# Side-chain swaps in a nanobody against an Aeromonas chemotaxis protein

The starting design was a 119-residue nanobody (VHH) modelled against a chemotaxis protein from Aeromonas, possibly a single domain of it. All structures and binding outcomes described here were computed, and none was measured.

Target sequence: MKIIAQILSGTDITTATKDRDGRKVTTGQVKLLTTDPSQIIDVAITEEQVTAGYHGMLKTIAGKGPTEFMVEYRNGSFGDDNGRHRQFNGFRLVDLPASVQNAKA

Starting design: EVQLLESGGGEVQPGGSLRLSCAASGFTISSYITSWYRQAPGKQREWVSHIIPNGDTDYAESVKGRFTISRDNAKNTLYLQMSSLRAEDTAVYYCARLDYEDGRTTFVWGQGTLVTVKP

Here is the predicted structure of the unmutated complex.
């Protein structure tokens, strides 16, 4: 879904690293200030997106006012190859906002 | 034509250092998010570091404190200074420009340069 929101500061983009099965897994989160109503939502940055560097690229639009974000609300669990369940609930980032890309103006 | 050309790869001992270069043509490097990625055999390509137009940098956790990205705007060239190299740093290293096409994030890739860390 598309929402209008902003990242207030680069410090609202964070990552966390955990050990899973002998490897380090890094995921991220960005806090978005929505409009109408005004509220803070936490949006997950997946391991795949952190591997692609999206958490750092979002910093280009921190503090630059509202823009359109593509987010999705996900509920679910996955079994991995070891039979473990991995769960997530909440919003996740679908893609970088187009405003990240506006370097060729 | 937009092109990215990596160089500076080679063999190095553990704990050693290398400096990779990426010569950009067809665009101004300081106007784009530009990045280093790497791909080890049998693994997916992973982000290593980037520099954004204002000069801010960021790094994958696995390389923080060991790698430094920089650019020389006069030479239109991106650099990756690698130090304290480890066996797990063995990979083909790519530079990339972040792009946006048809409502989607895309990348322009270089050909890659091989870094081998041998014990």
């Amino acid at each position: 879904m598309k929402i209008i929101a902003q990242i207030l500061s680069g410090t609202d983009i964070t990552t966390a690293t955990k050990d899973r099965d002998g490897r380090k897994v890094t995921t991220g989160q960005v806090k978005l200030l929505t409009t109408d109503p005004s509220q803070i939502i936490d949006v997950a940055i997946t391991e795949e997106q952190v591997t692609a560097g999206y958490h750092g690229m979002l910093k280009t639009i921190a503090g630059k006012g509202p823009t359109e974000f593509m987010v999705e609300y996900r509920n679910g669990s996955f079994g991995d190859d070891n039979g473990r369940h991995r769960q997530f609930n909440g919003f996740r980032l679908v893609d970088l906002p187009a405003s990240v890309q506006n370097a060729k103006a | 034509e937009v092109q990215l050309l990596e160089s500076g790869g080679g063999e190095v001992q553990p704990g050693g250092s290398l400096r990779l270069s990426c010569a950009a043509s067809g665009f101004t490097i300081s106007s784009y998010i530009t990045s280093w990625y790497r791909q080890a055999p049998g693994k997916q390509r992973e982000w290593v570091s980037h520099i954004i137009p204002n000069g801010d940098t960021d790094y994958a956790e696995s390389v923080k404190g060991r790698f430094t990205i920089s650019r020389d705007n006069a030479k239109n060239t991106l650099y990756l200074q690698m130090s304290s190299l480890r066996a797990e740093d063995t990979a083909v290293y790519y530079c990339a420009r972040l792009d946006y096409e048809d409502g989607r994030t895309t990348f322009v890739w270089g050909q890659g340069t091989l870094v081998t860390v041998k014990p």

Residues are numbered sequentially along each chain, not by an antibody scheme. The binder sat across two stretches of the target. On the mostly helical stretch from T51 to T60, binder framework residues Y37 and W47 hydrogen-bonded to the backbone of target A52 and T51, respectively. In CDR2, H50 lay against target G56 and M57, I52 met target T60, and D58 formed a salt bridge with target K59.

CDR3 covered the second stretch, from D95 to Q101. Binder T105 hydrogen-bonded to target D95, the backbone of D99 bonded to target Q101, and Y100 rested on target A98 and Q101. Binder I33 and L98 each spanned both stretches, and F107 touched target M57.

## CDR3 and the edge of CDR2

D99A, in CDR3, was predicted to weaken affinity for the target. The aspartate had bonded to target Q101 through its backbone, which alanine could also do in principle, yet the variant could not be placed reliably on the target. The contacts did not explain the loss, and the starting sequence remained the working design.

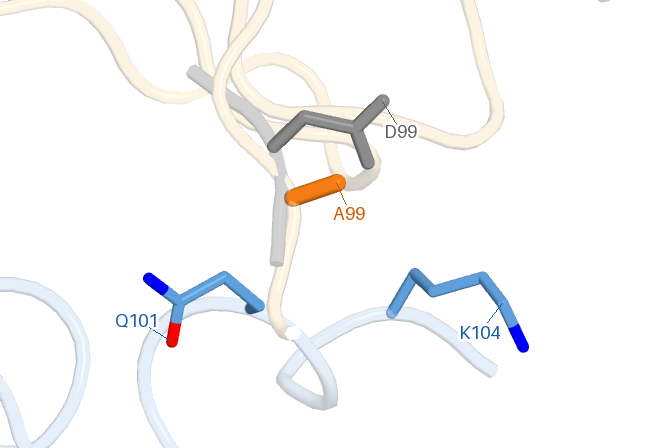
Binder swap D99A beside target Q101 and K104, with the old side chain in gray, the new one in orange and target residues in blue. Each close-up shows one of several predicted models, with close polar atoms joined by dashes; the description keeps to bonds found in a majority of the models.

With D58G in CDR2, predicted binding went up relative to the working design. The swap gave up the salt bridge to target K59, and glycine made no lasting contact. Elsewhere, binder I33 gained target Q101 and W47 gained target G56, while H50 lost target G56 and F107 lost target M57. Binder K64 also came near the like-charged target K59. Glycine's flexibility may have let the binder settle in a way that outweighed the lost charge pair. D58G was carried forward.

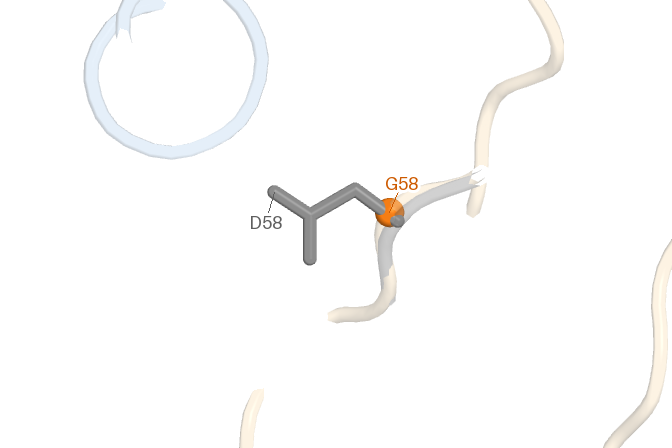
D58G, with the old binder laid onto the new pose and no target residue near enough to be drawn.

## CDR3 around target D95

The prediction for R104S was much weaker binding than the working design's. Arginine had only grazed target D95, but with serine there was no dependable binding arrangement. Its positive charge may have complemented that aspartate from a distance or balanced the binder's own acidic CDR3.

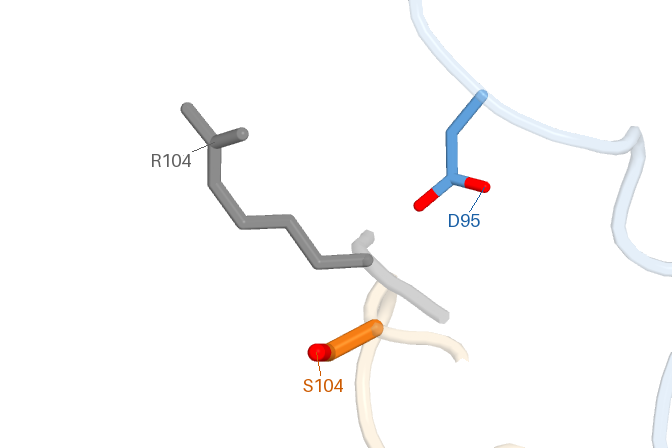
R104S on the binder, next to target D95.

The T105Q variant was expected to bind far more weakly than the working design. Threonine had held target D95 by both backbone and side-chain hydrogen bonds, whereas the glutamine variant had no trustworthy placement. Glutamine can also donate hydrogen bonds, but its longer side chain probably suited this close pairing poorly.

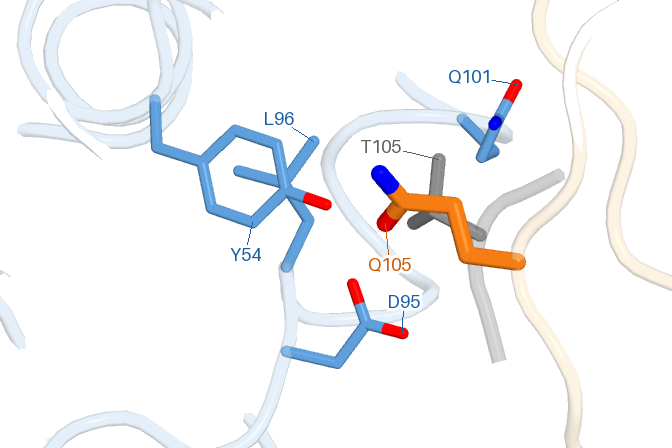
T105Q laid onto the earlier design's pose, with target Y54, D95, L96 and Q101.

When T105N was put into the binder, modelled affinity fell sharply. Again, no convincing complex replaced the one in which threonine bonded to target D95. Asparagine is shorter than glutamine, so threonine's hydroxyl and branched shape may have mattered as well as its length.

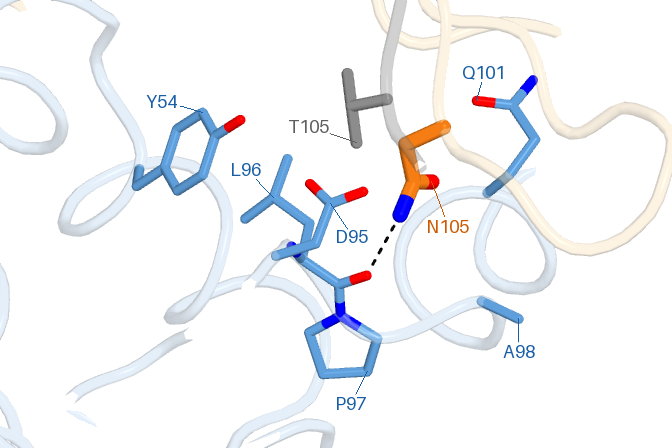
T105N among target Y54, D95, L96, P97, A98 and Q101.

## CDR3 between target M57 and Q101

L98F was predicted to weaken affinity greatly. In the working design, leucine lay against target M57 in a nonpolar contact, and with phenylalanine the binder's position became uncertain. The ring preserved hydrophobicity but may have been too bulky and rigid for the space.

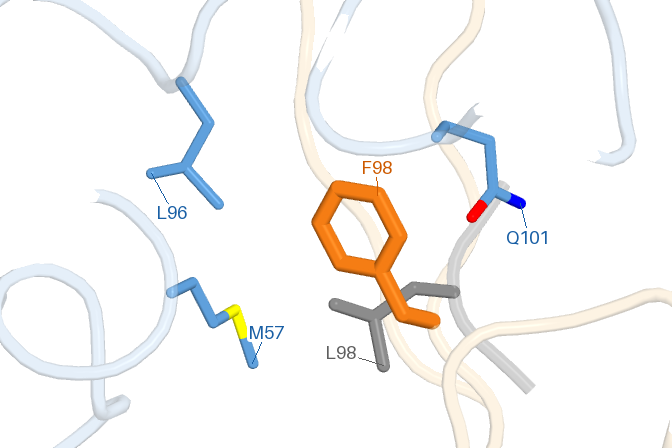
L98F with target M57, L96 and Q101.

L98Y likewise took computed binding far below that of the working design. The leucine contact with target M57 gave way to a complex too uncertain to interpret. Since both aromatic residues fared badly, ring shape was a likelier cause than tyrosine's hydroxyl, and L98 stayed.

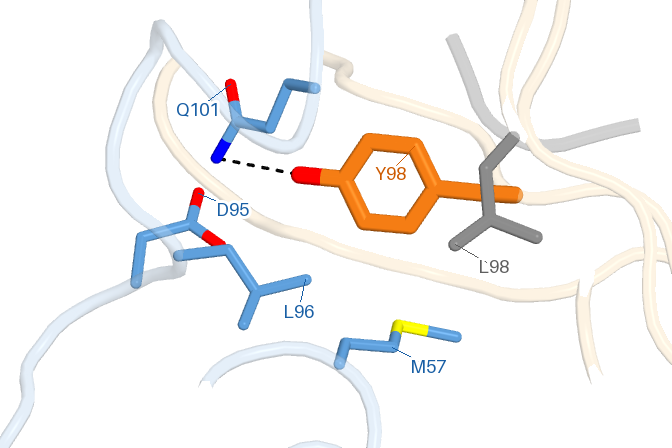
L98Y with target M57, D95, L96 and Q101.

For D99Q, the prediction was greatly improved binding relative to the working design. Aspartate by then only brushed target Q101, and glutamine did the same. Elsewhere, binder D56 gained a hydrogen bond to target T60, and Y100 lost its packing against target Q101.

The contacts at position 99 did not account for so large a gain. Charge removal alone was also a doubtful explanation, because alanine had been unfavorable, although in the starting design. A neutral but polar side chain may have supported a better loop shape. D99Q joined D58G in the working design.

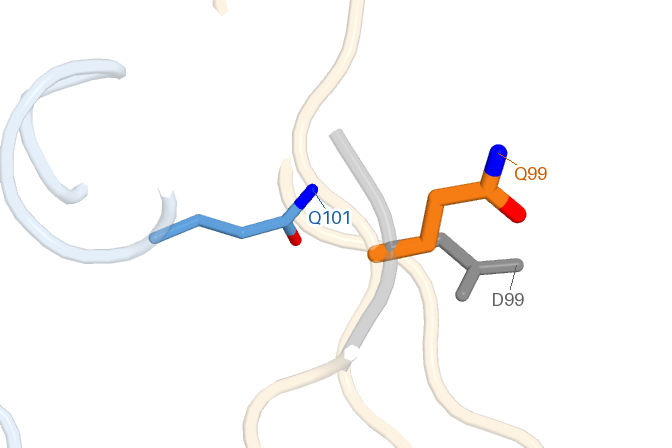
D99Q on the binder, beside target Q101.

## The middle of the CDR3 loop

R104S, now made alongside D99Q, was expected to bind much more weakly than the working design. As before, arginine had only marginal contact with target D95, and the serine variant found no reliable placement. The repeated result suggested an electrostatic or loop-shaping role that direct contacts did not reveal.

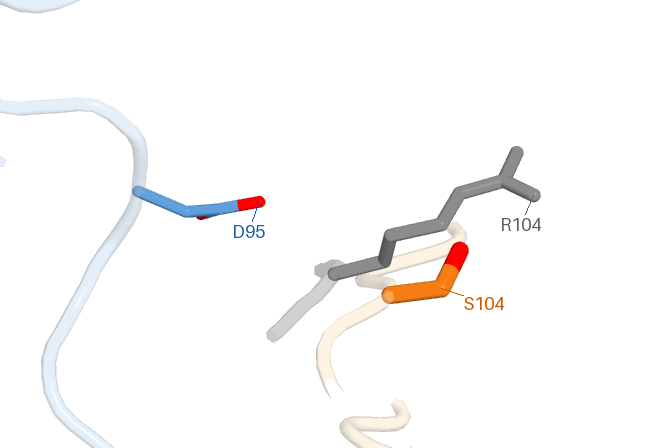
R104S laid onto the earlier design's pose, with target D95.

Putting E101T into the binder lowered predicted affinity. Neither glutamate nor threonine touched the target consistently, but the hydrogen bond from binder D56 to target T60 disappeared. The effect was presumably indirect, perhaps arising from a branched residue altering the loop's conformation. E101 was retained.

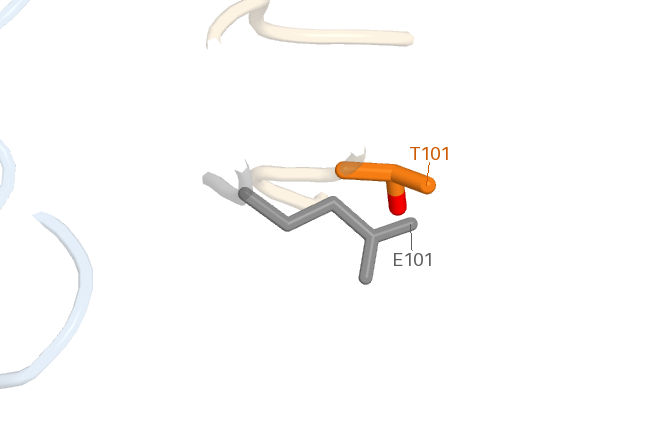
E101T, with no target residue close enough to be shown.

## CDR2 and CDR3 over the target helices

H50Y, in CDR2, was predicted to weaken affinity severely. Histidine was again resting on target G56 and M57 in the working design, while the tyrosine variant could not be positioned with confidence. Glycine leaves the helix backbone exposed for a close approach, and the larger ring may not have fitted there.

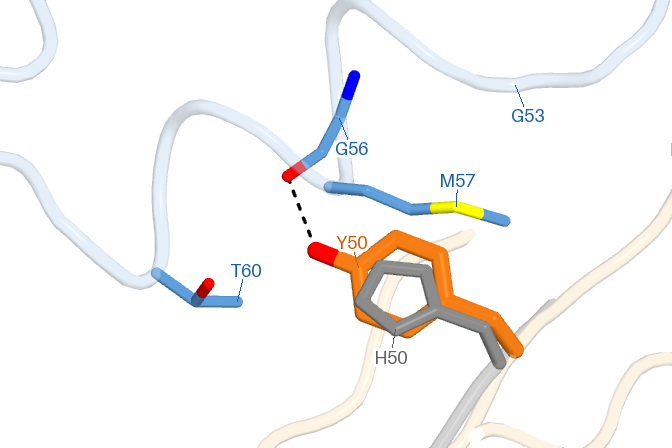
H50Y facing target G53, G56, M57 and T60.

With Y100I in CDR3, computed binding rose far above that of the working design. Tyrosine had packed against target A98 and made a backbone hydrogen bond to target Q101. Isoleucine kept both interactions and added packing against target L96, P97 and Q101. Its compact, branched side chain apparently fitted this largely nonpolar junction of loop and helix better than a flat ring did. Y100I was carried forward with D58G and D99Q.

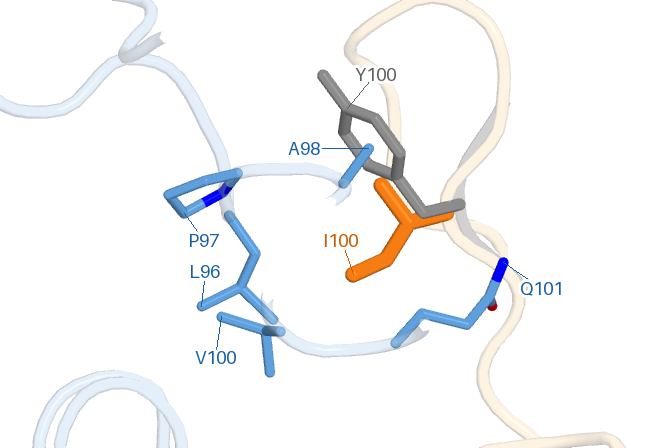
Y100I with target L96, P97, A98, V100 and Q101.

The prediction for H50L was much weaker binding relative to the new working design. Leucine kept histidine's contact with target M57 but lost target G56. Binder I33 also exchanged target M57 for V100, and binder D56 lost its bond to target T60. A nonpolar contact with the methionine seemed insufficient to seat CDR2 as histidine had.

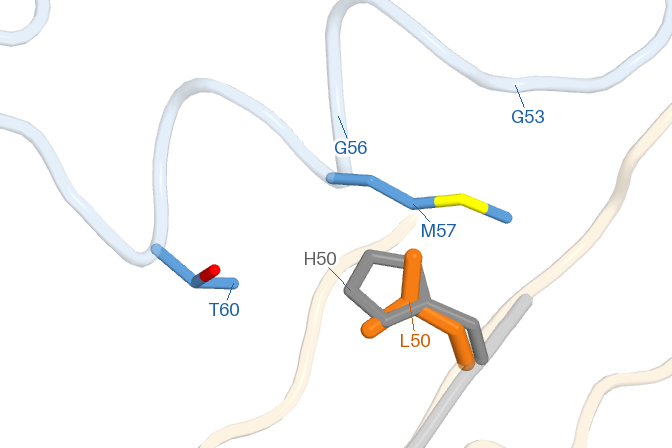
H50L facing target G53, G56, M57 and T60.

The H50Q variant was expected to bind more weakly than the working design. Like leucine, glutamine touched target M57 but not G56, with the same change at binder I33 and the same lost bond to target T60. However, binder P53 gained contact with target Q101, and binder D56 formed a salt bridge with target K64, which may have softened the loss. Taken together, the swaps at position 50 suggested a preference for histidine's small, flat, polar ring.

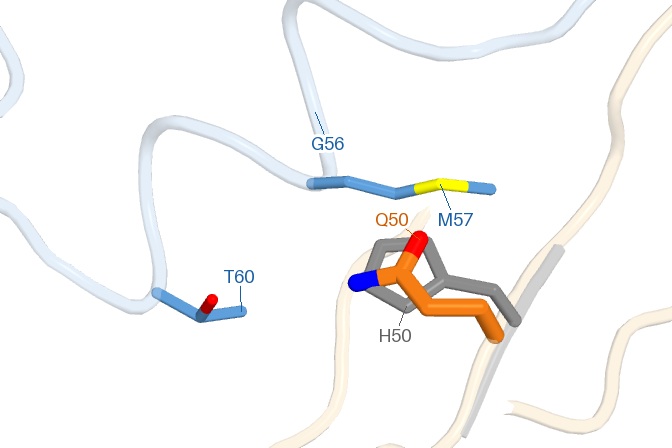
H50Q with target G56, M57 and T60.

## The end of CDR3 near target Y54

When T105N was put into the working design, which now included D99Q and Y100I, modelled affinity fell. This time the complex could be interpreted. Asparagine hydrogen-bonded to target Y54 and D95 and lay against D95, but threonine's backbone bond to that aspartate was gone. The new contacts apparently did not compensate, consistent with threonine holding the loop in a more suitable geometry.

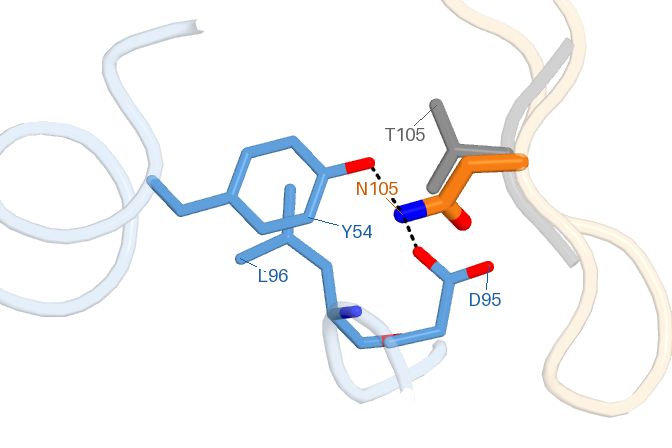
T105N with target Y54, D95 and L96.

F107D sent predicted binding far down relative to the working design. Phenylalanine had only skimmed target A52 and Y54, and aspartate made no stable contact. The binder shifted on the target, and its D56 lost the hydrogen bond to target T60. The ring may have supported CDR3 through hydrophobic packing that a small, charged residue could not supply. The swap was not kept.

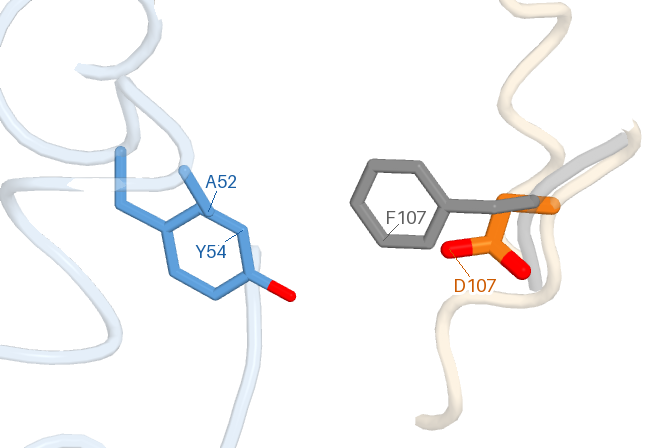
F107D near target A52 and Y54.

## The whole interface

The best design carried D58G, D99Q and Y100I. It was predicted to bind far better than the starting design, and its interface was modelled with confidence. Beyond the contacts already described, binder Q44 touched target T51, and binder N54 lay along target A103 to A105, bonding to the backbone of A103 and K104.

Final design: EVQLLESGGGEVQPGGSLRLSCAASGFTISSYITSWYRQAPGKQREWVSHIIPNGDTGYAESVKGRFTISRDNAKNTLYLQMSSLRAEDTAVYYCARLQIEDGRTTFVWGQGTLVTVKP

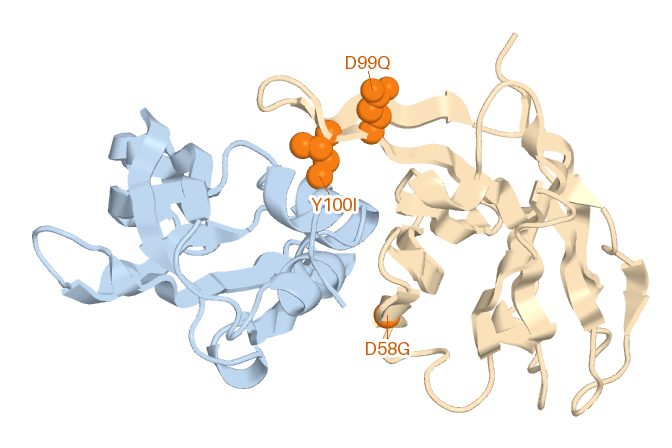
The final complex, with the target in pale blue, the binder in pale orange and side chains that differ from the start as orange spheres.

The predictions favored a binder that covered both stretches of the target with closely fitting side chains. On the first, this meant histidine at binder position 50 against target G56 and M57, and leucine at 98 against target M57. Binder I33, Y37, W47, I52 and D56 also carried contacts there, although none was varied. On the second, it meant a branched aliphatic residue, isoleucine, at 100 against target L96 to A98 and Q101, and threonine at 105 bonded to target D95.

Positions with little direct contact also mattered. The predictions favored glycine at binder position 58, glutamine at 99, glutamate at 101, arginine at 104 and phenylalanine at 107, and they did not require the salt bridge to target K59. They disfavored aromatic rings at 98, amide side chains at 105, aspartate at 107, and tyrosine, leucine or glutamine in place of H50.